# Reading a minibinder one substitution at a time

The target was a globin domain-containing protein from Streptosporangiales.

Target sequence: MNPQLLKENFALVAGNGDDVAAYFYADLFERDPALRPMFPASMAKQHEMLLTALTQIVGLVDNVPDLVPYLQDLGRRHRGYGVTDDHYPVVGASLLATLRHFSGPEWDETLEQDWSAAYGVVADTMAAAGREG

Starting minibinder: SPAEAALAKARRKIAARLFWMLFYVELHTLGDGEVAAEMERLIKEFREGADAEVFFDRLIEEAKKVSDPEVREYALEGIEENREEMKKAEAAAQ

Here is the predicted structure of the unmutated complex.
């Protein structure tokens, strides 16, 4: 996993602003429509929270001592939202689809592998903390 | 019974939405840790079957303690919307 590559790709993707979050949630709810009722009718705050969390995670991807506590706190909170271990793979698939969509021709197998590996660490850390908390 | 299952499903949905609202409160309010903790406890009890109107009254009272007025207004609006959703679910189950 190459932290600099992830940071550069995310900077490219994040240039699309709120559209990134909108695409992510549209894709997520298409993959698993049962998730939609767990979210509020207005998604504006959800978009804001997603972009904030992604920006923070990517900013810490090369700082594991600070990343892990942040992810553990997120994992504990997500248990309250009704998120289970089975949801993390679906979220991951939607996140990768979103990154690919906004990356356009810059997307390649290296980016896919690096983002998949990073997401695996994030999801595992969050899921473990949710089970404890 | 189908009515009890429908109400339990409505509670899980509403609790999930209220937890998302609480996460927003936590991101935007420094120093409101006791308020957020009490709100979290109340939402967990509601999800497990606590009296809905008692819950919403208590959650509103806690949300009024949120220090940032824009975050407080967001929380109170979200709580009221979900109170109405619970009333609809209860009416539908009769």
């Amino acid at each position: 996993m190459n932290p600099q590559l992830l940071k550069e790709n995310f900077a490219l993707v994040a240039g699309n602003g709120d559209d990134v979050a909108a695409y992510f949630y549209a894709d997520l709810f298409e993959r698993d429509p049962a998730l939609r009722p767990m979210f509020p009718a207005s998604m504006a705050k959800q978009h804001e929270m997603l972009l904030t969390a992604l920006t923070q995670i990517v900013g810490l991807v090369d700082n594991v001592p600070d990343l892990v506590p942040y992810l553990q706190d997120l994992g504990r909170r997500h248990r309250g939202y009704g998120v289970t271990d089975d949801h993390y793979p679906v979220v991951g698939a939607s996140l990768l689809a979103t990154l690919r969509h906004f990356s356009g021709p810059e997307w390649d197998e290296t980016l896919e592998q690096d983002w998949s590996a990073a997401y695996g660490v994030v999801a595992d850390t969050m899921a473990a903390a949710g089970r404890e908390g | 019974s189908p009515a009890e299952a429908a109400l339990a499903k409505a509670r899980r949905k509403i609790a999930a939405r209220l937890f998302w609202m609480l996460f927003y409160v936590e991101l935007h309010t420094l120093g409101d840790g006791e308020v957020a903790a009490e709100m979290e406890r109340l939402i967990k009890e509601f999800r497990e079957g606590a009296d809905a109107e008692v819950f919403f009254d208590r959650l509103i009272e806690e949300a009024k303690k949120v220090s940032d007025p824009e975050v407080r207004e967001y929380a109170l609006e979200g709580i009221e919307e979900n109170r109405e959703e619970m009333k609809k679910a209860e009416a539908a189950a009769q």

Every structure and every effect on binding described here came from computational prediction, not measurement.

## Arg17Gln and Phe23Arg

The first candidate paired Arg17Gln with Phe23Arg, and the predicted effect was highly unfavorable for binding. On the binder's first helix, Arg17 had hydrogen-bonded to the target backbone at Pro37 and Phe39, while Phe23 had rested against target Met49, Leu74, Arg77 and Tyr81. The candidate could not be placed reliably on the target. Shortening the hydrogen-bond donor or putting a charge into a largely hydrophobic patch could each have been responsible.

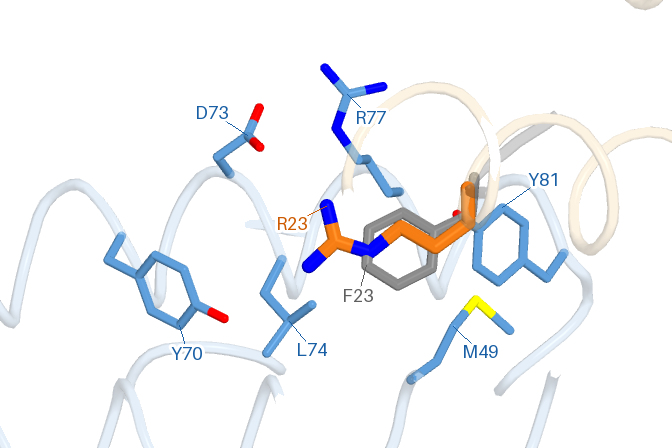
Phe23Arg, with the old side chain in gray, the new one in orange and target residues, including Met49, Leu74, Arg77 and Tyr81, in blue. Throughout, dashed lines are the polar contacts of just the one model drawn; some don't hold up in repeat predictions, and the text doesn't count them.

## Glu26His

In predicted binding, Glu26His made the binder far inferior to the starting design. Glu26, on the first helix, had formed a salt bridge with target Arg77. Histidine is mostly uncharged, so losing that attraction may explain why no dependable binding arrangement emerged.

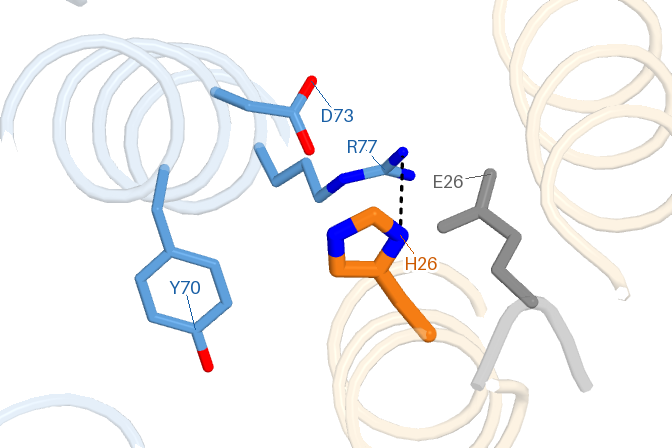
Glu26His beside target Tyr70, Asp73 and Arg77.

## Ala16Met and Glu26Tyr

With Ala16Met and Glu26Tyr, the binder was predicted to bind much less tightly. Ala16, also on the first helix, had sat against target Met38. Methionine needs more room, and tyrosine cannot supply the negative charge that paired with target Arg77. The complex became uncertain, and the two effects could not be separated.

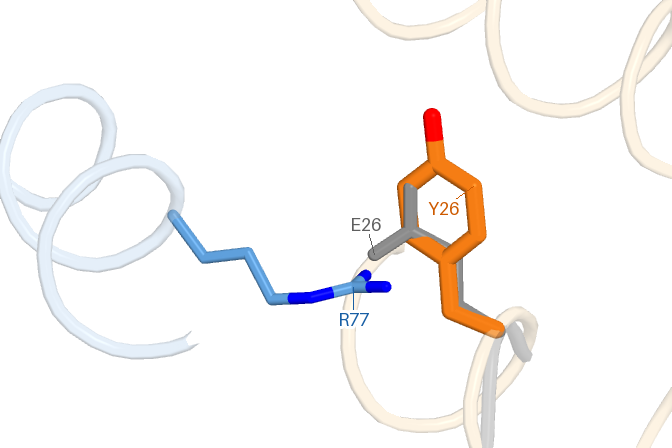
Glu26Tyr near target Arg77, with the candidate overlaid on the earlier design's pose.

## Phe19Gly

The Phe19Gly candidate was a stronger predicted binder than the starting design. The phenylalanine ring had reached from the first helix to target Gly80 and Tyr81; glycine instead made a backbone hydrogen bond to Tyr81. Glycine usually destabilizes a helix, but removing the ring may have let the target tyrosine approach more closely. This became the best design so far.

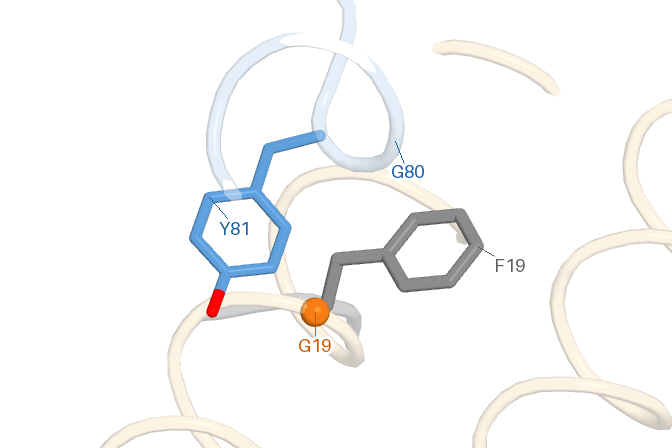
Phe19Gly beside target Gly80 and Tyr81.

## Tyr74Lys

Carrying Tyr74Lys, the binder was expected to attach far less firmly than the best design so far. Tyr74, on the binder's fourth helix, had lain against target Lys45. The substitution replaced a broad ring with a positive charge near another positive charge, a plausible reason the binder's placement became unreliable.

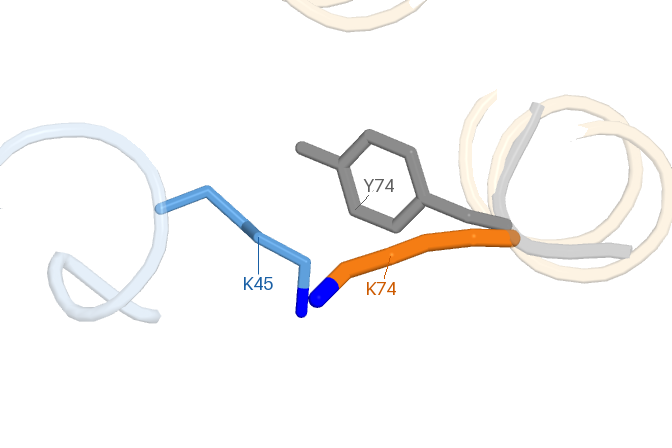
Tyr74Lys near target Lys45, overlaid on the earlier design's pose.

## Arg17Ile and Tyr74Arg

Together, Arg17Ile and Tyr74Arg had a strongly unfavorable computed effect on binding. Isoleucine cannot reproduce the hydrogen bond from Arg17 to the backbone of target Pro37, and arginine at binder position 74 might repel target Lys45. Either could account for the lack of a well-defined complex.

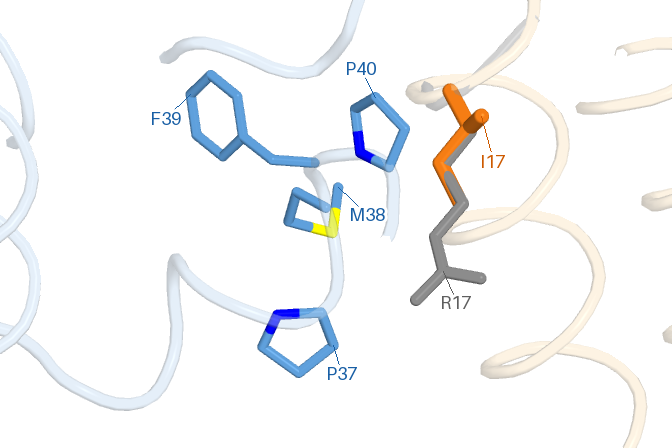
Arg17Ile near target Pro37, Met38, Phe39 and Pro40, overlaid on the earlier design's pose.

## Arg17Ala

Arg17Ala left the binder far inferior to the best design so far in modelled binding. Alanine removed both the group that bonded to target Pro37 and the long side chain that touched Phe39. No trustworthy placement remained, suggesting that this arginine mattered in its own right.

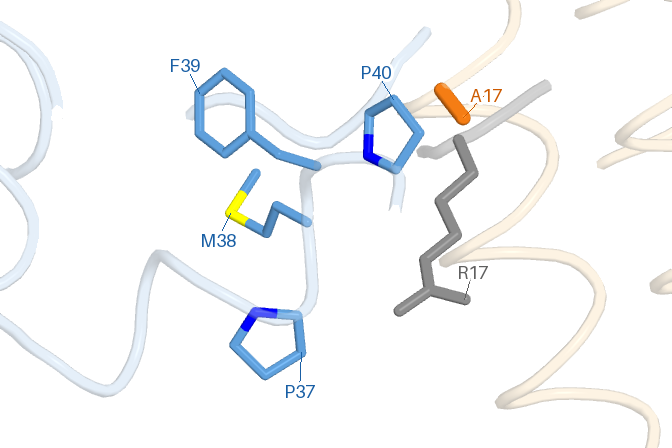
Arg17Ala beside the target stretch from Pro37 to Pro40.

## Phe23Met and Leu30Pro

With Phe23Met and Leu30Pro, the binder was predicted to hold the target more tightly. Met23 kept the contact with target Tyr81 and exchanged Met49, Leu74 and Arg77 for His78, while binder Leu27 lost contact with target Met49. Binder position 30, in a loop, had no consistent target contact before or after.

Flexible methionine may have fitted better, or proline may have stiffened the loop, but neither was tested alone. Both were carried forward with Phe19Gly.

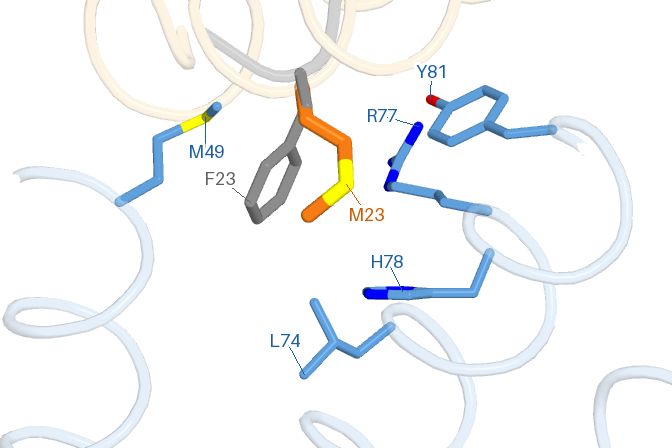
Phe23Met among target Met49, Leu74, Arg77, His78 and Tyr81.

## Met23Phe and His28Tyr

Carrying Met23Phe and His28Tyr, the binder was expected to attach much less firmly. The restored phenylalanine regained target Met49 and Leu74 and kept Tyr81, but gave up His78. Farther along the first helix, His28 had hydrogen-bonded to target Glu48, whereas tyrosine bonded to Thr52. The former partners may have been more valuable, though the loss could not be assigned to either substitution.

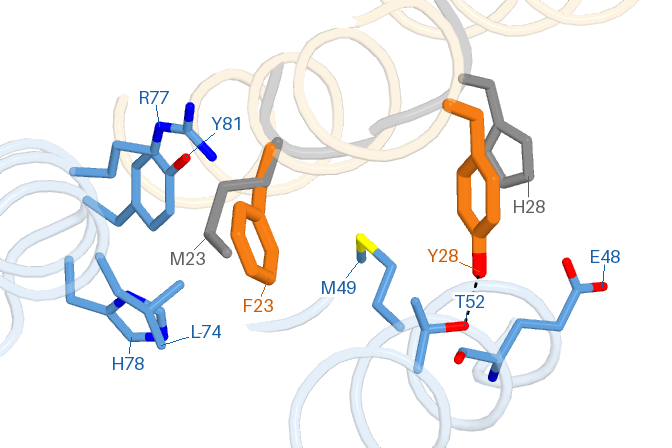
Met23Phe and His28Tyr with target residues including Glu48, Met49, Thr52, His78 and Tyr81.

## Tyr74Asp

The predicted effect of Tyr74Asp on binding was highly unfavorable. A negative charge might seem a natural partner for target Lys45, yet the binder found no convincing position. Since lysine had also fared badly here, the tyrosine's broad packing surface probably mattered more than charge.

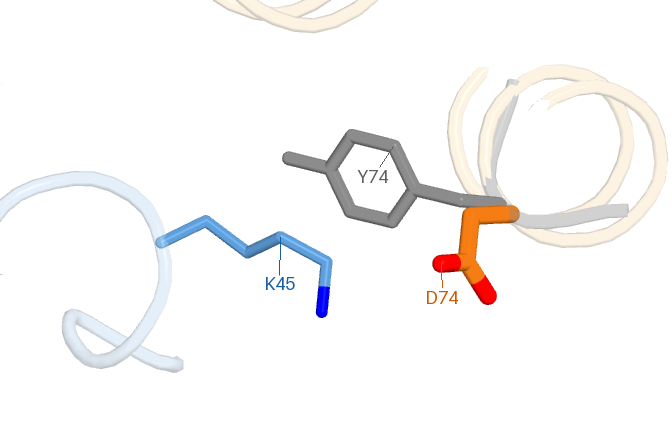
Tyr74Asp near target Lys45, overlaid on the earlier design's pose.

## Arg17Phe

In computed binding, Arg17Phe put the binder far below the best design so far. Arg17 had touched target Phe39 and bonded to the backbone there and at Pro37. Phenylalanine offers bulk but no side-chain hydrogen-bond donor, and the poorly defined complex suggested that bulk was not enough.

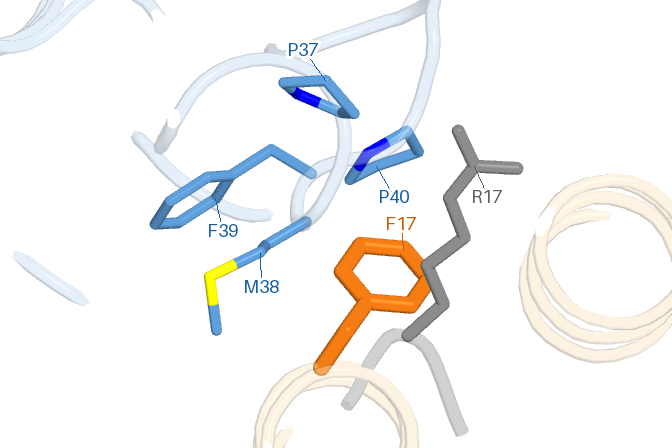
Arg17Phe beside target Pro37, Met38, Phe39 and Pro40.

## Leu22Tyr

With Leu22Tyr, the modelled binder appeared to bind much less tightly. Leu22, on the first helix, had only grazed target Tyr81, whereas tyrosine pressed against it. Binder Ile43 also reached that residue, and binder Tyr24 gained a hydrogen bond to target Glu48. These added contacts did not explain the decline.

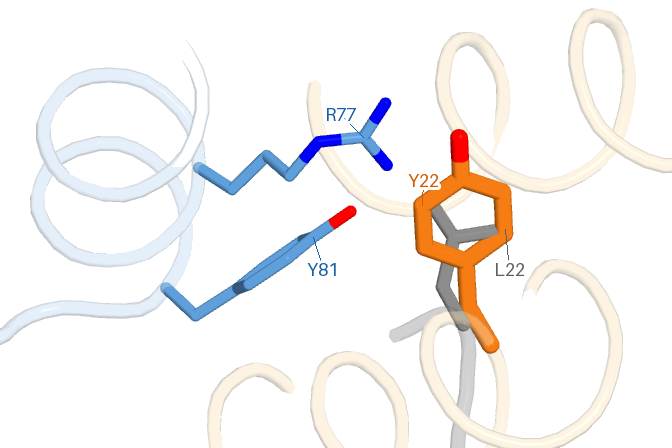
Leu22Tyr beside target Arg77 and Tyr81.

## Glu26Gly

The Glu26Gly candidate was a weaker predicted binder than the best design so far. Glutamate had both leaned on target Arg77 and formed a salt bridge with it, while glycine made no lasting target contact. That loss probably accounted for the setback, which was milder than the earlier ones involving this position.

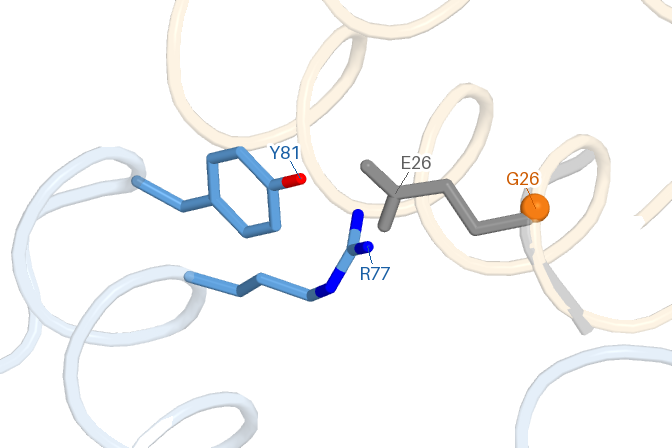
Glu26Gly near target Arg77 and Tyr81.

## Gly19Ile

Carrying Gly19Ile, the binder was expected to attach far less firmly. Gly19 by now only brushed target Tyr81. Isoleucine made fuller contact with it, and binder Ala16 and Trp20 met it too. Trp20 also gained target Met49 but lost its hydrogen bond to the Met38 backbone, and both Trp20 and Met23 parted from target His78. As with the original phenylalanine, bulk here seemed to prevent a better fit nearby.

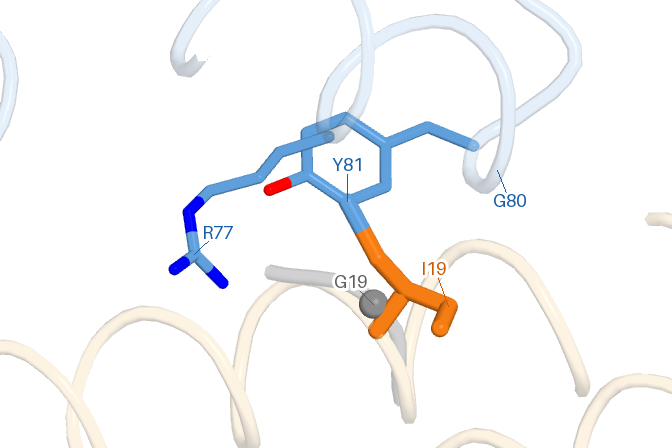
Gly19Ile beside target Arg77, Gly80 and Tyr81.

## Tyr24Gln

Tyr24Gln was computed to be strongly unfavorable for binding. From the first helix, Tyr24 had spanned target Lys45 and Met49, whose long side chains can lie along an aromatic ring. Smaller, polar glutamine presumably could not replace that surface, and the binding geometry became uncertain.

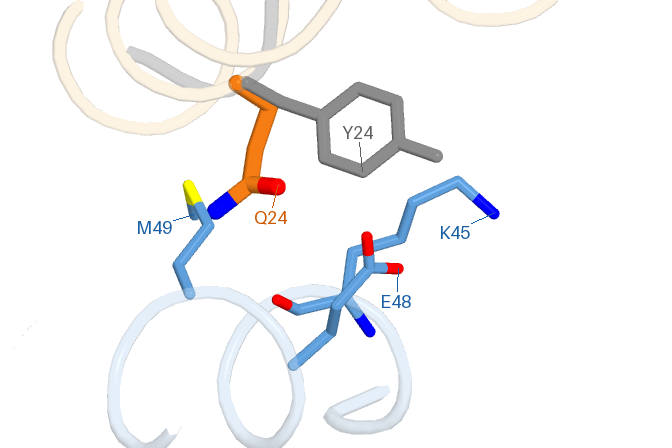
Tyr24Gln near target Lys45, Glu48 and Met49, overlaid on the earlier design's pose.

## Glu26Gln

In predicted binding, Glu26Gln made the binder far inferior to the best design so far. Glutamine has nearly the shape of glutamate and still hydrogen-bonded to target Arg77, but the salt bridge was gone. This pointed to the importance of the charge, although the contacts did not reveal why glutamine fared worse than glycine.

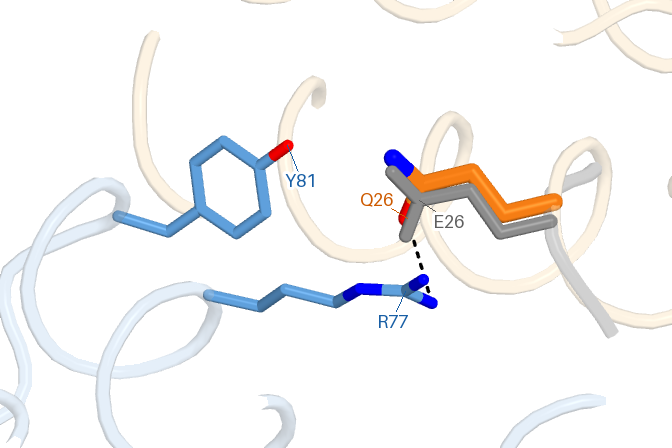
Glu26Gln beside target Arg77 and Tyr81.

## Lys13Ile

With Lys13Ile, the binder was predicted to bind more tightly. Both side chains touched target Pro37 from the first helix, so no new partner explained the gain. Hydrophobic isoleucine may simply have suited the nonpolar proline ring better than flexible, charged lysine. The substitution was kept in the best design so far.

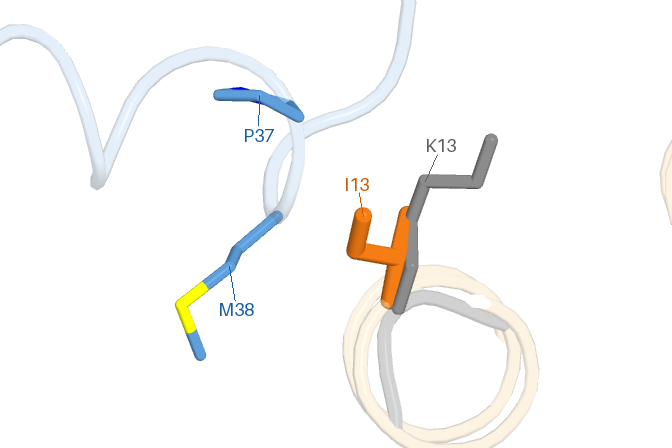
Lys13Ile beside target Pro37 and Met38.

## Leu27Thr and Tyr74Gln

The candidate with Leu27Thr and Tyr74Gln was a much weaker predicted binder. Leu27, on the first helix, had rested on target Thr52, whereas threonine only skimmed Met49. That target methionine also lost binder Tyr24 and gained Met23. Gln74 stayed against target Lys45 and added a hydrogen bond to it. Reduced nonpolar surface at either substituted position may have outweighed the new bond.

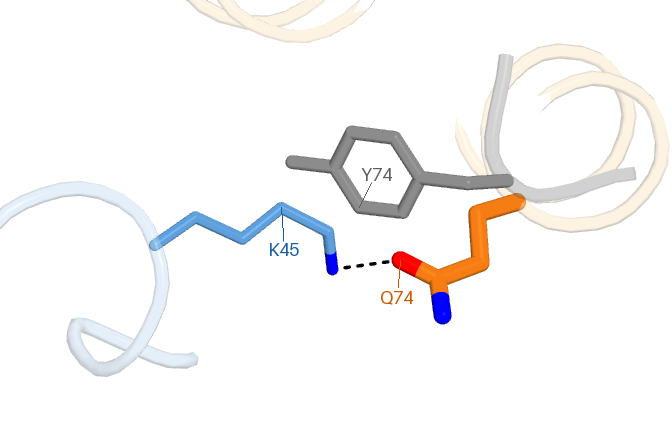
Tyr74Gln beside target Lys45.

## Trp20Ile

Carrying Trp20Ile, the binder was expected to attach much less firmly. On the first helix, isoleucine preserved contacts with target Phe39 and Gln46 but lost Met49, His78 and the hydrogen bond to the Met38 backbone. Binder Arg17 newly touched target Met38, and binder Leu22 and Glu40 met target Tyr81, apparently without making up for tryptophan's reach and hydrogen bond.

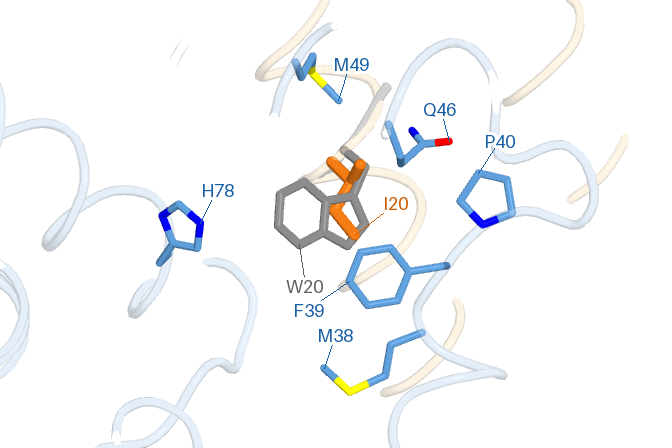
Trp20Ile among target Met38, Phe39, Pro40, Gln46, Met49 and His78.

## The best design and what this target wants

The best design overall combined Lys13Ile, Phe19Gly, Phe23Met and Leu30Pro. Its predicted binding was far better than that of the starting design, and its interface was modelled with confidence.

Final sequence: SPAEAALAKARRIIAARLGWMLMYVELHTPGDGEVAAEMERLIKEFREGADAEVFFDRLIEEAKKVSDPEVREYALEGIEENREEMKKAEAAAQ

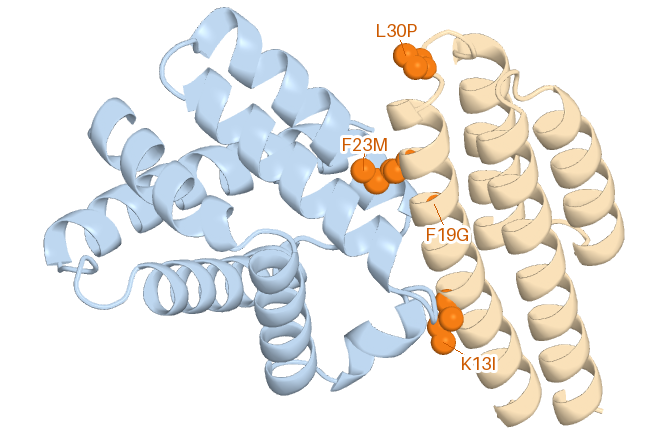
The final complex, with the target in pale blue, the binder in pale orange and side chains that differ from the start as orange spheres.

The predictions favored an interface carried mainly by the binder's first helix. Around target Pro37 to Phe39, they preferred hydrophobic Ile13 and two side chains that combined packing with hydrogen bonds to the target backbone, Arg17 and Trp20. Farther along, they favored tiny Gly19 near target Tyr81, aromatic Tyr24 against target Lys45 and Met49, and negatively charged Glu26 opposite target Arg77. From the fourth helix, Tyr74 supplied another ring for target Lys45.

The best design also placed Met23 against target His78 and Tyr81, Ala16 against target Met38, Leu27 against target Thr52 and His28 in a hydrogen bond with target Glu48. The case for these residues, and for Pro30 in the binder's loop, was less direct because those positions changed only in paired substitutions.

The predictions argued against bulky residues at binder position 19, tyrosine at 22, a charge of either sign at 74, neutralizing Glu26, replacing Arg17, and giving up the rings at 20 and 24. Extra contact with target Tyr81 was not enough to help, and repeatedly accompanied much weaker predicted binding.